The target was a DUF3303 domain-containing protein from a Chloroflexota bacterium.

Target sequence: MLNLVFRYQNETQANAEFKRQVEYLKEGPGIEVVRAEWRNADDGLWGFAVQGTGSEGNTVCGFAGVRGNTLTILVVDGPPDPSVEELFGALVERTLQ

Starting nanobody, numbered sequentially along the chain: QVQLQESGGGLVQAGGSLRLSCAASGSIRNIFDMDWDRQAPGKQRELVATITNSGSTDYADSVKGRFTISRDNAKNTVYLQMNSLKPEDTAVYYCNAFVVTRGGSFNDYWGQGTQVTVSS

Co-folded model of the target and the binder:
């Protein structure tokens, strides 16, 4: 599990990096995306989540979220088991809160 | 799909003002950042101004203090107020928006551009 939080000097810089991370999650190498979901909240949070399959048949889930100056990246991987996606969903929901 | 339509370009004398508008329409769930870019003859396209969904702004150094970006989220429209125009501001101005569509995709969309010509 990877959980990274970056703080930028201003919102425009955070948003620029968020857009790059979204593009990486959509079409980056090493993940065959099965599901993609856009998430946002009235408090100014924007988030994008993908679930897919890695090169070794593992389940890989990725999330990028931005609020104000703060960018959050979450990656969860594990065996091809529904519990990986369930853990990922719970972590994303806590970030959206 | 999503379409962006610019308006407000034209010919103006140096020291004058213009206001550009760009309206987004189509299958739109939400709009993230909206930008204005420009491209002068023989030059590369450059970012002029950006405005975030919450209203934060940033500008190219060459236009700071003269240009103001704003947006009306209810109308899905971005504006560029251009004051104290100079001949070097002559360019085609392009609107860009990062859109979450109703189908859930997130893509950037561009207008066709509007010509701004500043005579000395």
């Amino acid at each position: 599990m990877l959980n990274l939080v970056f703080r930028y000097q201003n919102e425009t810089q955070a948003n620029a990096e968020f857009k790059r991370q979204v593009e990486y999650l959509k079409e980056g190498p090493g993940i065959e995306v099965v599901r993609a979901e856009w998430r946002n909240a009235d408090d100014g949070l924007w988030g994008f989540a993908v679930q897919g399959t890695g090169s070794e048949g593992n389940t890989v889930c990725g999330f990028a979220g931005v609020r104000g100056n703060t960018l959050t990246i979450l990656v969860v991987d594990g065996p091809p088991d529904p519990s990986v996606e369930e853990l990922f969903g719970a972590l994303v929901e806590r970030t959206l809160q | 799909q999503v379409q962006l339509q610019e308006s407000g370009g034209g010919l103006v004398q140096a020291g004058g003002s213009l206001r550009l508008s760009c309206a987004a329409s189509g299958s739109i769930r939400n709009i993230f950042d909206m930008d204005w870019d420009r491209q002068a003859p023989g030059k590369q396209r450059e970012l002029v101004a950006t405005i975030t969904n919450s209203g934060s702004t940033d500008y190219a150094d060459s236009v700071k203090g003269r240009f103001t970006i704003s947006r009306d989220n209810a109308k899905n429209t971005v504006y560029l107020q251009m004051n104290s125009l100079k001949p070097e501001d002559t360019a085609v101005y392009y609107c860009n928006a990062f859109v979450v569509t109703r189908g859930g995709s997130f893509n950037d969309y561009w207008g066709q551009g509007t010509q701004v010509t500043v005579s000395s």

All structures and effects described here were computed rather than measured, with each effect drawn from a comparison of predicted interfaces.

The first mutant, R29S, was examined for binding to the target, and the predicted result was a gain over the starting design. In the binder's CDR1, R29 had only grazed the target's W38 and N40, and the serine made no consistent contact at all. Since nothing new formed, the contacts did not explain the gain, although a long, flexible, charged side chain may have been a burden where it had no firm partner. This mutant became the reference, the design on which further mutations were made and against which they were judged.

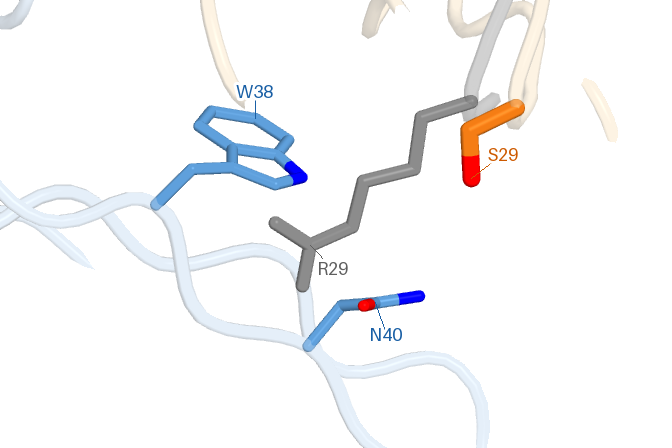
R29S near the target's W38 and N40, with the old side chain in gray, the new one in orange and target residues in blue, as in all close-ups. Each close-up shows one of several predicted models, with close polar atoms joined by dashes; the text goes by what most predictions agree on, which may be fewer bonds.

When G104R was introduced, the computed verdict for binding was no real change. The CDR3 glycine had only brushed the target's W38, whereas the arginine hydrogen-bonded to that residue's backbone. An exposed hydrogen bond competes with water and restrains a mobile side chain, which may be why it brought no clear benefit. The reference stayed as it was.

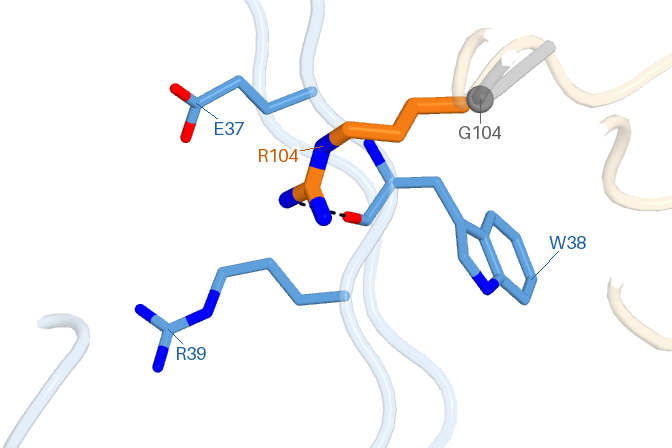
G104R beside the target's E37, W38 and R39.

I31V/F32Y/T52V/S56V was expected to weaken the complex greatly. In CDR2, the hydroxyls of T52 and S56 had both hydrogen-bonded to the target's E11, and valine could make neither bond. V56 still lay against E11, while V52 met the target's N15 instead. In CDR1, position 31 remained peripheral, and Y32 kept the phenylalanine's contacts and added a hydrogen bond to N15, although the binder's D33 no longer nestled against that residue. Taking hydrogen-bond donors away from a carboxylate was the likeliest cost, but the mutations were not separated. None was kept.

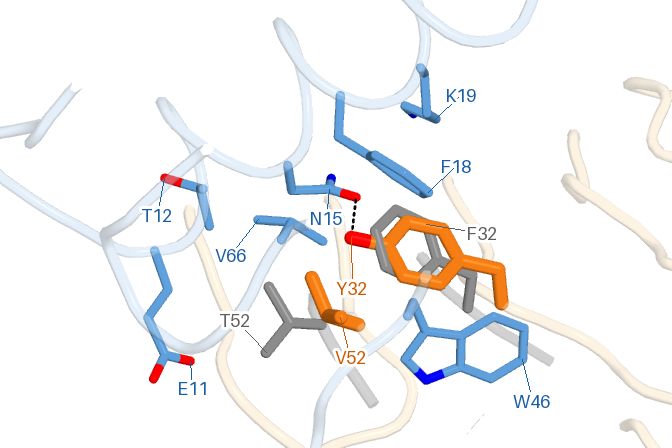
F32Y and T52V among the target's E11, T12, N15, F18, K19, W46 and V66.

The predicted affinity of F106Y sank far below that of the reference. F106, in CDR3, had rested against the target's V22 and W38 while making a backbone hydrogen bond with K26. Tyrosine kept the first two neighbors and also lay against K26 and F48, but the hydrogen bond disappeared. Its hydroxyl may have fitted poorly in these largely nonpolar surroundings and shifted the loop. Touching more of the target did not make a better interface, and phenylalanine stayed.

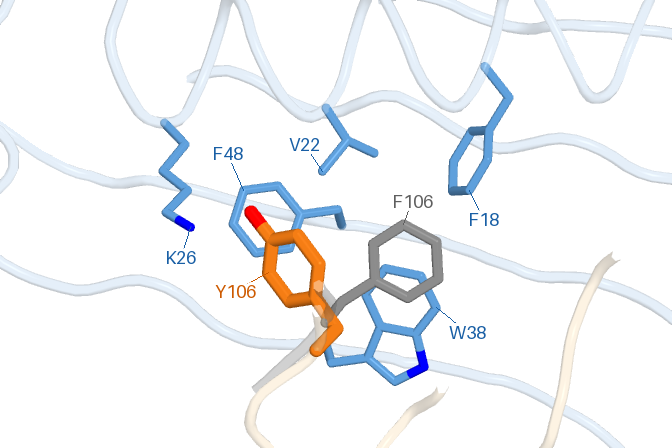
F106Y with the target's F18, V22, K26, W38 and F48.

By prediction, N53F/T57N/G104R/S105T left the binder holding the target more tightly. In CDR2, F53 replaced a small polar side chain with an aromatic ring against the target's W46, and N57 remained as marginal to T12 as the threonine had been. In CDR3, R104 again bonded to the backbone of W38, and T105 came lightly against K26 and F48. The binder's F98 also gained contact with V22, and its F106 with W46. G104R had been neutral alone, and burying a ring against tryptophan was a plausible source of the gain, though this mutant could not establish that. All four mutations entered the reference.

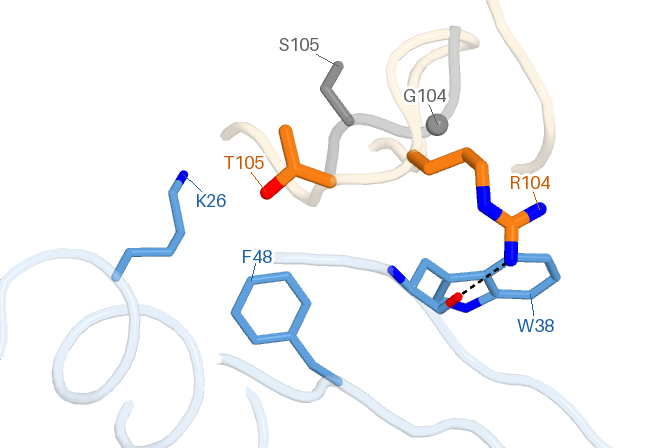
G104R and S105T near the target's K26, W38 and F48.

When the binder took on F32N/R104Q, the modelled result was a loss of binding. F32 had occupied a site formed by the target's N15, F18, K19, W46 and V66. Asparagine hydrogen-bonded to N15 but otherwise reached only W46, and the neighboring binder residue D33 lost its close fit against N15. Q104, meanwhile, gave up the arginine's bond to the W38 backbone. Because adding that arginine alone had mattered little, vacating the hydrophobic site seemed the more probable cause. Both mutations were dropped.

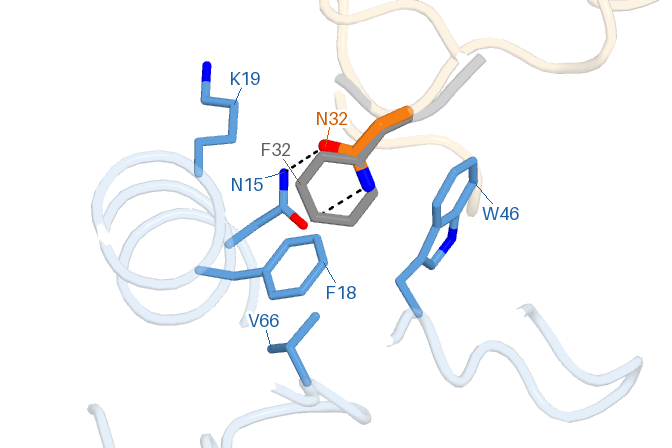
F32N facing the target's N15, F18, K19, W46 and V66.

For F32L, the predicted outcome was parity with the reference. Leucine preserved the contacts with the target's N15, F18, K19 and W46 and missed only V66, while the binder's V100 picked up A36. This suggested that an aromatic ring was not essential at position 32, provided a hydrophobic side chain covered most of the same surface. With no gain to show, the reference retained F32.

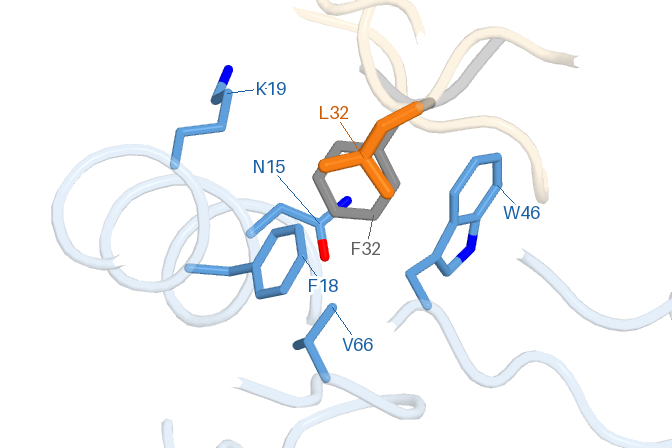
F32L amid the target's N15, F18, K19, W46 and V66.

With D33S/T50I/T52Q/F53W, the computed verdict was severe impairment. The binder's D33 had formed a salt bridge with the target's K19 and a hydrogen bond with N15, and serine supplied neither. A further salt bridge to K19, from the binder's D35, also vanished. Q52 traded the hydrogen bond to E11 for one to N15, I50 scarcely reached T12, and the binder's D108 ended up near the like-charged E23 of the target. W53 extended from W46 to G44, but any benefit was probably swamped by the damage to the polar network. The mutant was discarded.

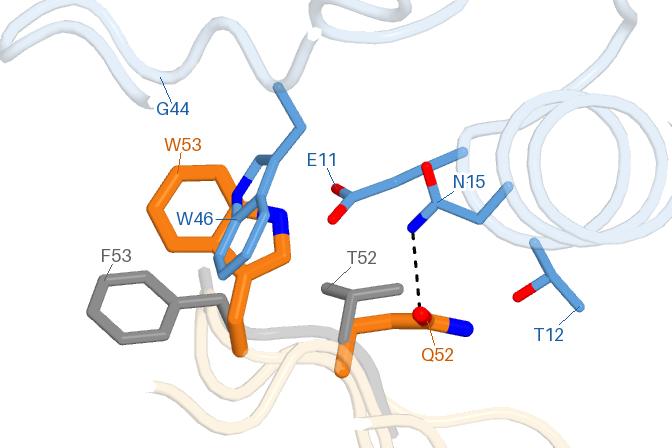
T52Q and F53W with the target's E11, T12, N15, G44 and W46.

V100M/T105S was expected to strengthen the complex. V100, in CDR3, had leaned on the target's W38 and W46, whereas the longer, more flexible methionine lay along the strand residues A36 and E37. The binder's F53 now met W38 as well as W46, so the pair seemed to cover this face more fully. Position 105 returned to its original serine and made only glancing contacts with K26, A36 and F48. Methionine looked the likelier contributor, though it was not tested alone. Both mutations were carried into the reference.

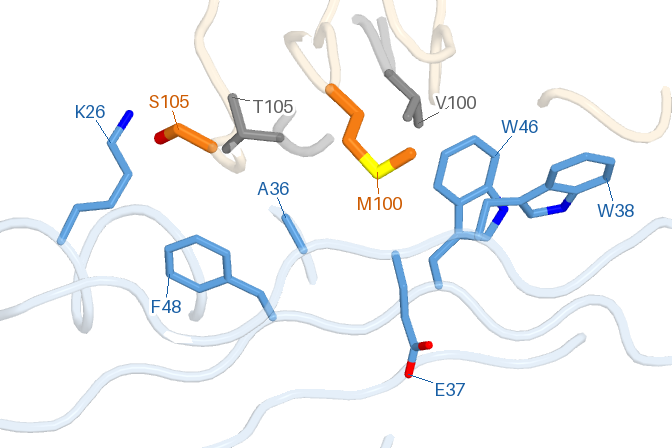
V100M and T105S with the target's K26, A36, E37, W38, W46 and F48.

The affinity of F53G/D58L was predicted to fall well short of the reference, by a large margin. Glycine removed the ring that had bridged the target's W38 and W46 and left no lasting contact. The binder's M100 exchanged A36 for W46, its F98 lost V22, and the salt bridge from D35 to the target's K19 broke. L58, in CDR2, sat more firmly against T12 than the aspartate had, but this apparently could not offset the wider disturbance. Neither mutation was kept.

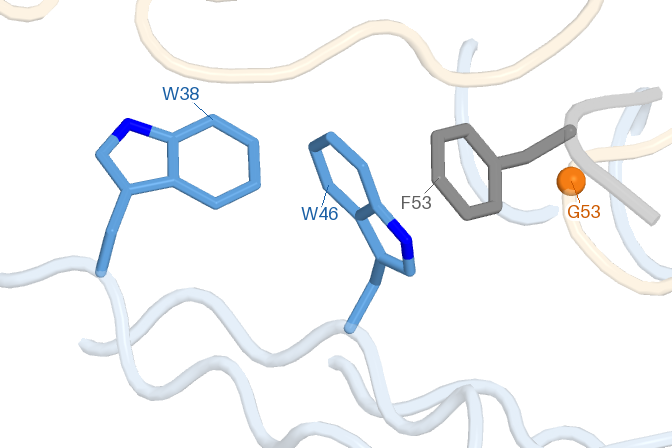
F53G opposite the target's W38 and W46.

In the model, F98D left the binder gripping the target far less tightly. This CDR3 phenylalanine had lain against K19 and V22 on a target helix. Aspartate made a salt bridge with K19 but lost V22, and the existing bridge from the binder's D35 disappeared, along with the close fit of D33 against the lysine. F53 also lost the target's W38. K19 already had acidic partners, so another probably just competed with them while removing useful hydrophobic cover. F98 was retained.

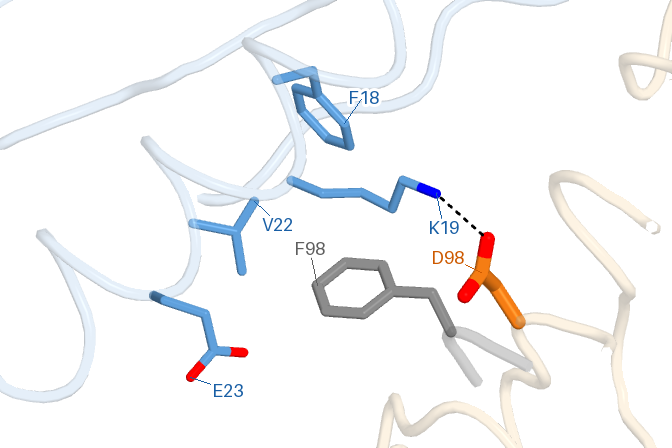
F98D beside the target's F18, K19, V22 and E23.

Giving the binder I31P/F32L resulted in a large predicted loss of binding. L32 made the same contacts as it had alone, and P31, like the isoleucine, only skimmed the target's W46. Elsewhere, however, the binder's N30 lost W46, F53 lost W38 and F106 lost A36. Since F32L had been tolerated in the previous reference, suspicion fell on the proline, which restricts the backbone and may have reshaped CDR1. The mutant was set aside.

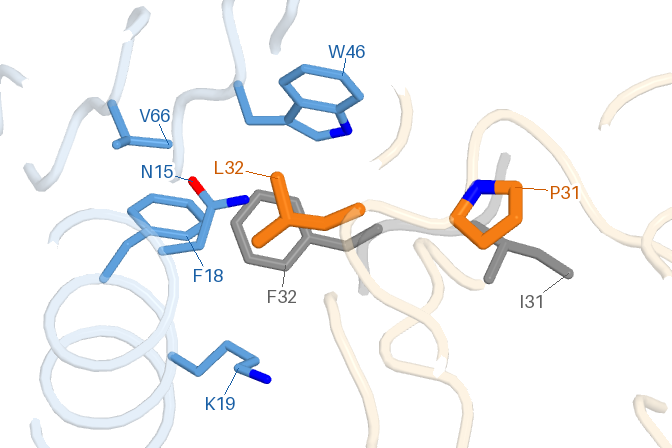
I31P and F32L near the target's N15, F18, K19, W46 and V66.

F53S came out of the prediction with a loss relative to the reference. Serine made only faint contact with the target's W46 and none with W38. The binder's S29 and F106 met W38 instead, but M100 lost E37 and F106 lost A36. As a single mutation, it gave direct support to the idea that the two tryptophans favored a substantial nonpolar partner at position 53. The phenylalanine stayed.

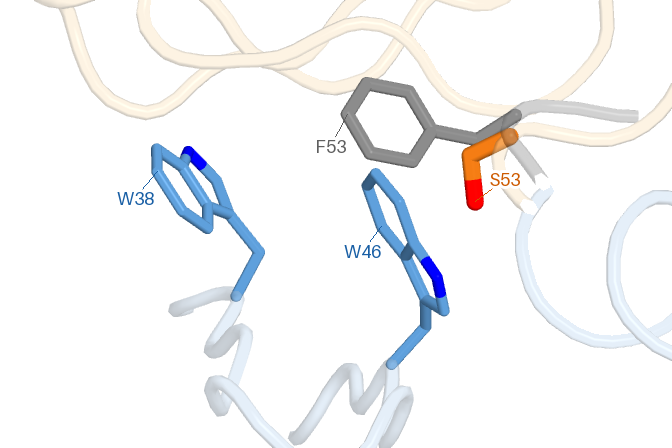
F53S next to the target's W38 and W46.

Once T52Y/F53I was introduced, the modelled verdict was much poorer binding. I53 still reached both target tryptophans, W38 and W46. The bulky Y52, however, lay against T12 and N15 and no longer hydrogen-bonded to E11. Around it, the binder's D33 lost its hold on N15 and T50 lost T12, while D108 again approached the target's E23. Crowding at position 52 seemed the better explanation, although the isoleucine may have shared the blame. The reference was unchanged.

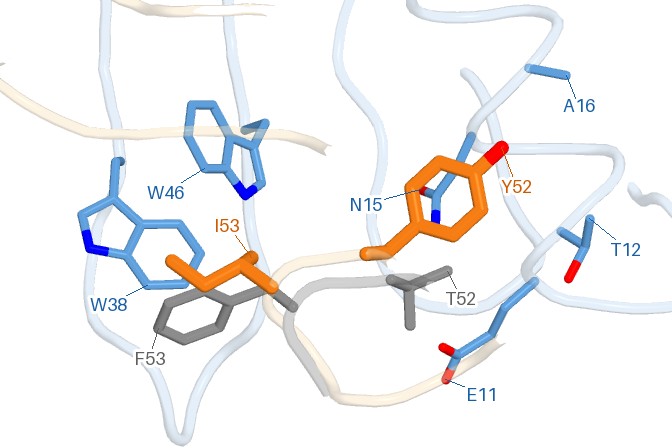
T52Y and F53I with the target's E11, T12, N15, A16, W38 and W46.

F32L/F53L/D58Q/M100D was expected to leave the complex far weaker. L32 again missed the target's V66, L53 kept W46 but not W38, and Q58 gained contact with N10 and T12. D100 abandoned A36 and E37 and lay against W38, and the binder's D35 lost its salt bridge to K19. A carboxylate was probably ill suited to a patch made of alanine, tryptophan and an acidic residue, but trimming two aromatic rings at once may also have hurt. None of these mutations was adopted.

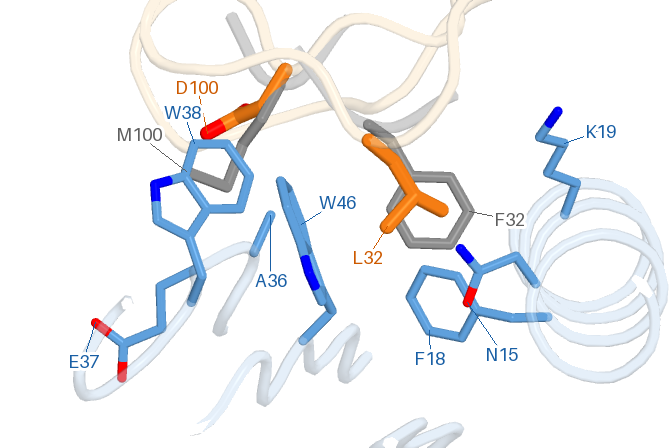
F32L and M100D with the target's N15, F18, K19, A36, E37, W38 and W46.

The predicted affinity of T52D/F98S dropped far beneath that of the reference. The mutant could not be placed on the target with confidence, so its contacts were unknown. In the earlier arrangement, D52 would have replaced a hydrogen-bond donor with a negative charge beside the target's E11, and S98 would have withdrawn the ring from K19 and V22. Either could plausibly have upset the interface, and both were dropped.

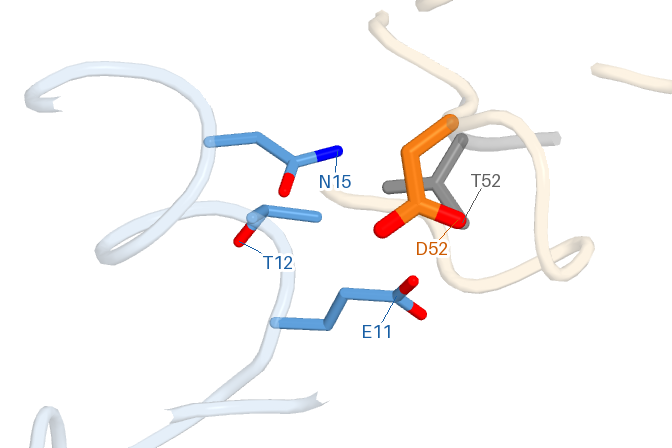
T52D near the target's E11, T12 and N15, with the mutant laid onto the pose of the reference.

According to the prediction, F32I left the binder attached less tightly. Isoleucine kept the target's F18 and W46 but lost N15, K19 and V66. The salt bridges from the binder's D33 and D35 to K19 both broke, and a new one from D108 did not appear to make up for them. Leucine, of the same size, had been tolerated, so shape probably mattered: isoleucine branches close to the backbone and may have been unable to support K19 beside its partners. F32 remained.

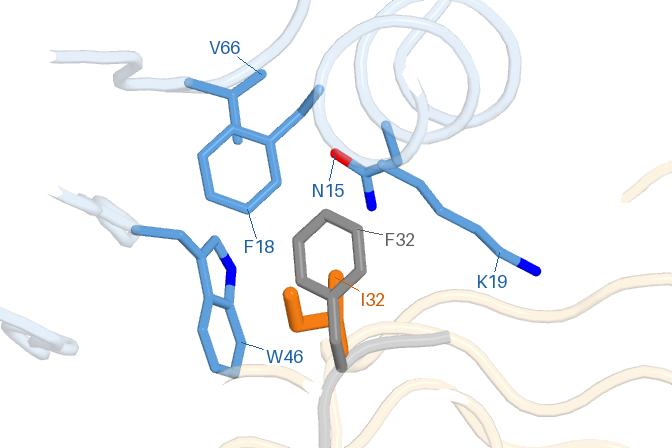
F32I with the target's N15, F18, K19, W46 and V66.

When the binder acquired F53S/N57T/M100V/R104S, the computed result was weaker binding. S53 hydrogen-bonded to the target's W46 but no longer spanned the tryptophans, and V100 retreated from A36 and E37 to W38. S104 lost the arginine's hydrogen bond, which in this reference went to the backbone of the target's V34, while position 57 stayed marginal. The binder's F98 and F106 also shed hydrophobic contacts. F53S had caused a loss by itself, so little could be concluded about the other mutations, and none was kept.

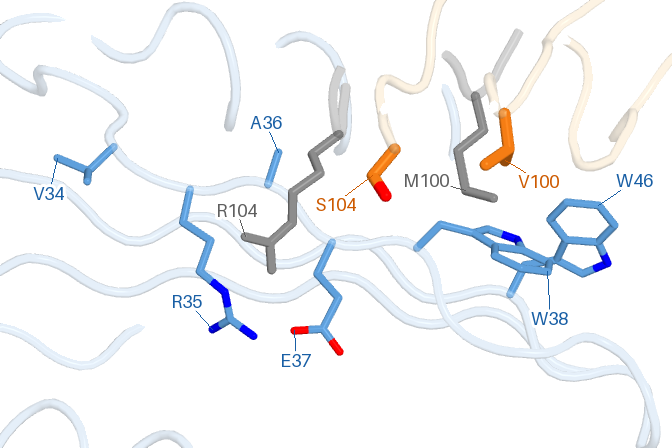
M100V and R104S along the target's V34, R35, A36, E37, W38 and W46.

For N57D, predicted binding came out level with the reference. Asparagine and aspartate alike made only slight contact with the target's T12, so this CDR2 position probably lay too far toward the rim for the added charge to matter. The reference kept N57.

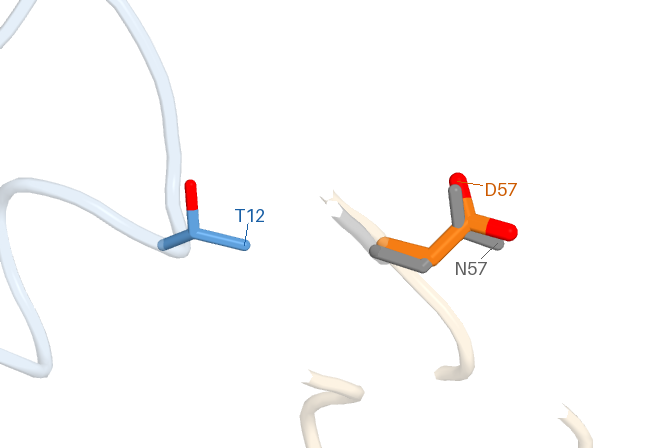
N57D near the target's T12.

The best design overall was therefore the reference established by V100M/T105S, which differed from the start by R29S/N53F/T57N/V100M/G104R. Its interface was modelled with confidence, and its predicted binding was far better than that of the starting nanobody.

Final sequence: QVQLQESGGGLVQAGGSLRLSCAASGSISNIFDMDWDRQAPGKQRELVATITFSGSNDYADSVKGRFTISRDNAKNTVYLQMNSLKPEDTAVYYCNAFVMTRGRSFNDYWGQGTQVTVSS

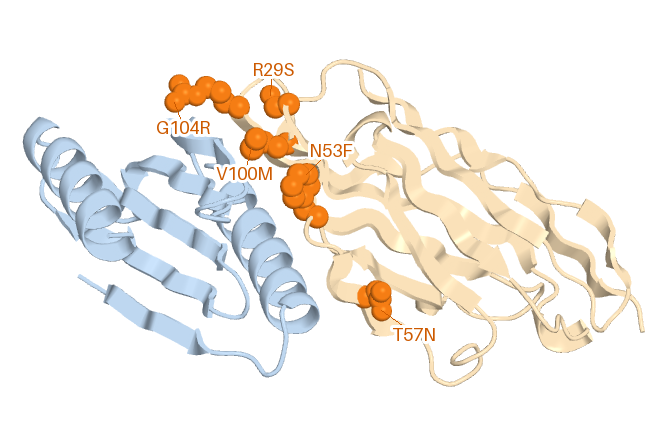
The whole final complex, with the target in pale blue, the binder in pale orange and the side chains that differ from the start as orange spheres.

Taken together, the predictions favored broad hydrophobic cover of the target's helix and strand surface. The binder's position 32 suited phenylalanine, or leucine, against F18, K19 and W46. Position 53 suited phenylalanine across W38 and W46, and position 98 the same ring over K19 and V22. F106 lay among F18, V22, A36, W46 and F48 and, together with the binder's N107, hydrogen-bonded to K26. Methionine at 100, along A36 and E37, and serine at 29 also belonged to the favored design, whereas the binder's positions 57 and 104 seemed more permissive.

The predictions also favored preserving the polar contacts next to this surface. The small hydroxyl-bearing binder residues T52, S54 and S56 served the target's E11, the binder's D33 engaged N15, and D33 and D35 paired with K19. The clearest things to avoid in the binder were tyrosine at 106, aspartate at 98, isoleucine at 32 and serine at 53. On the less certain evidence of combined mutations, the predictions also argued against proline at 31, asparagine at 32, aspartate at 100, and replacing D33 or T52. A new hydrogen bond or salt bridge did not generally pay when it came at the expense of hydrophobic contact or of a pairing already in place.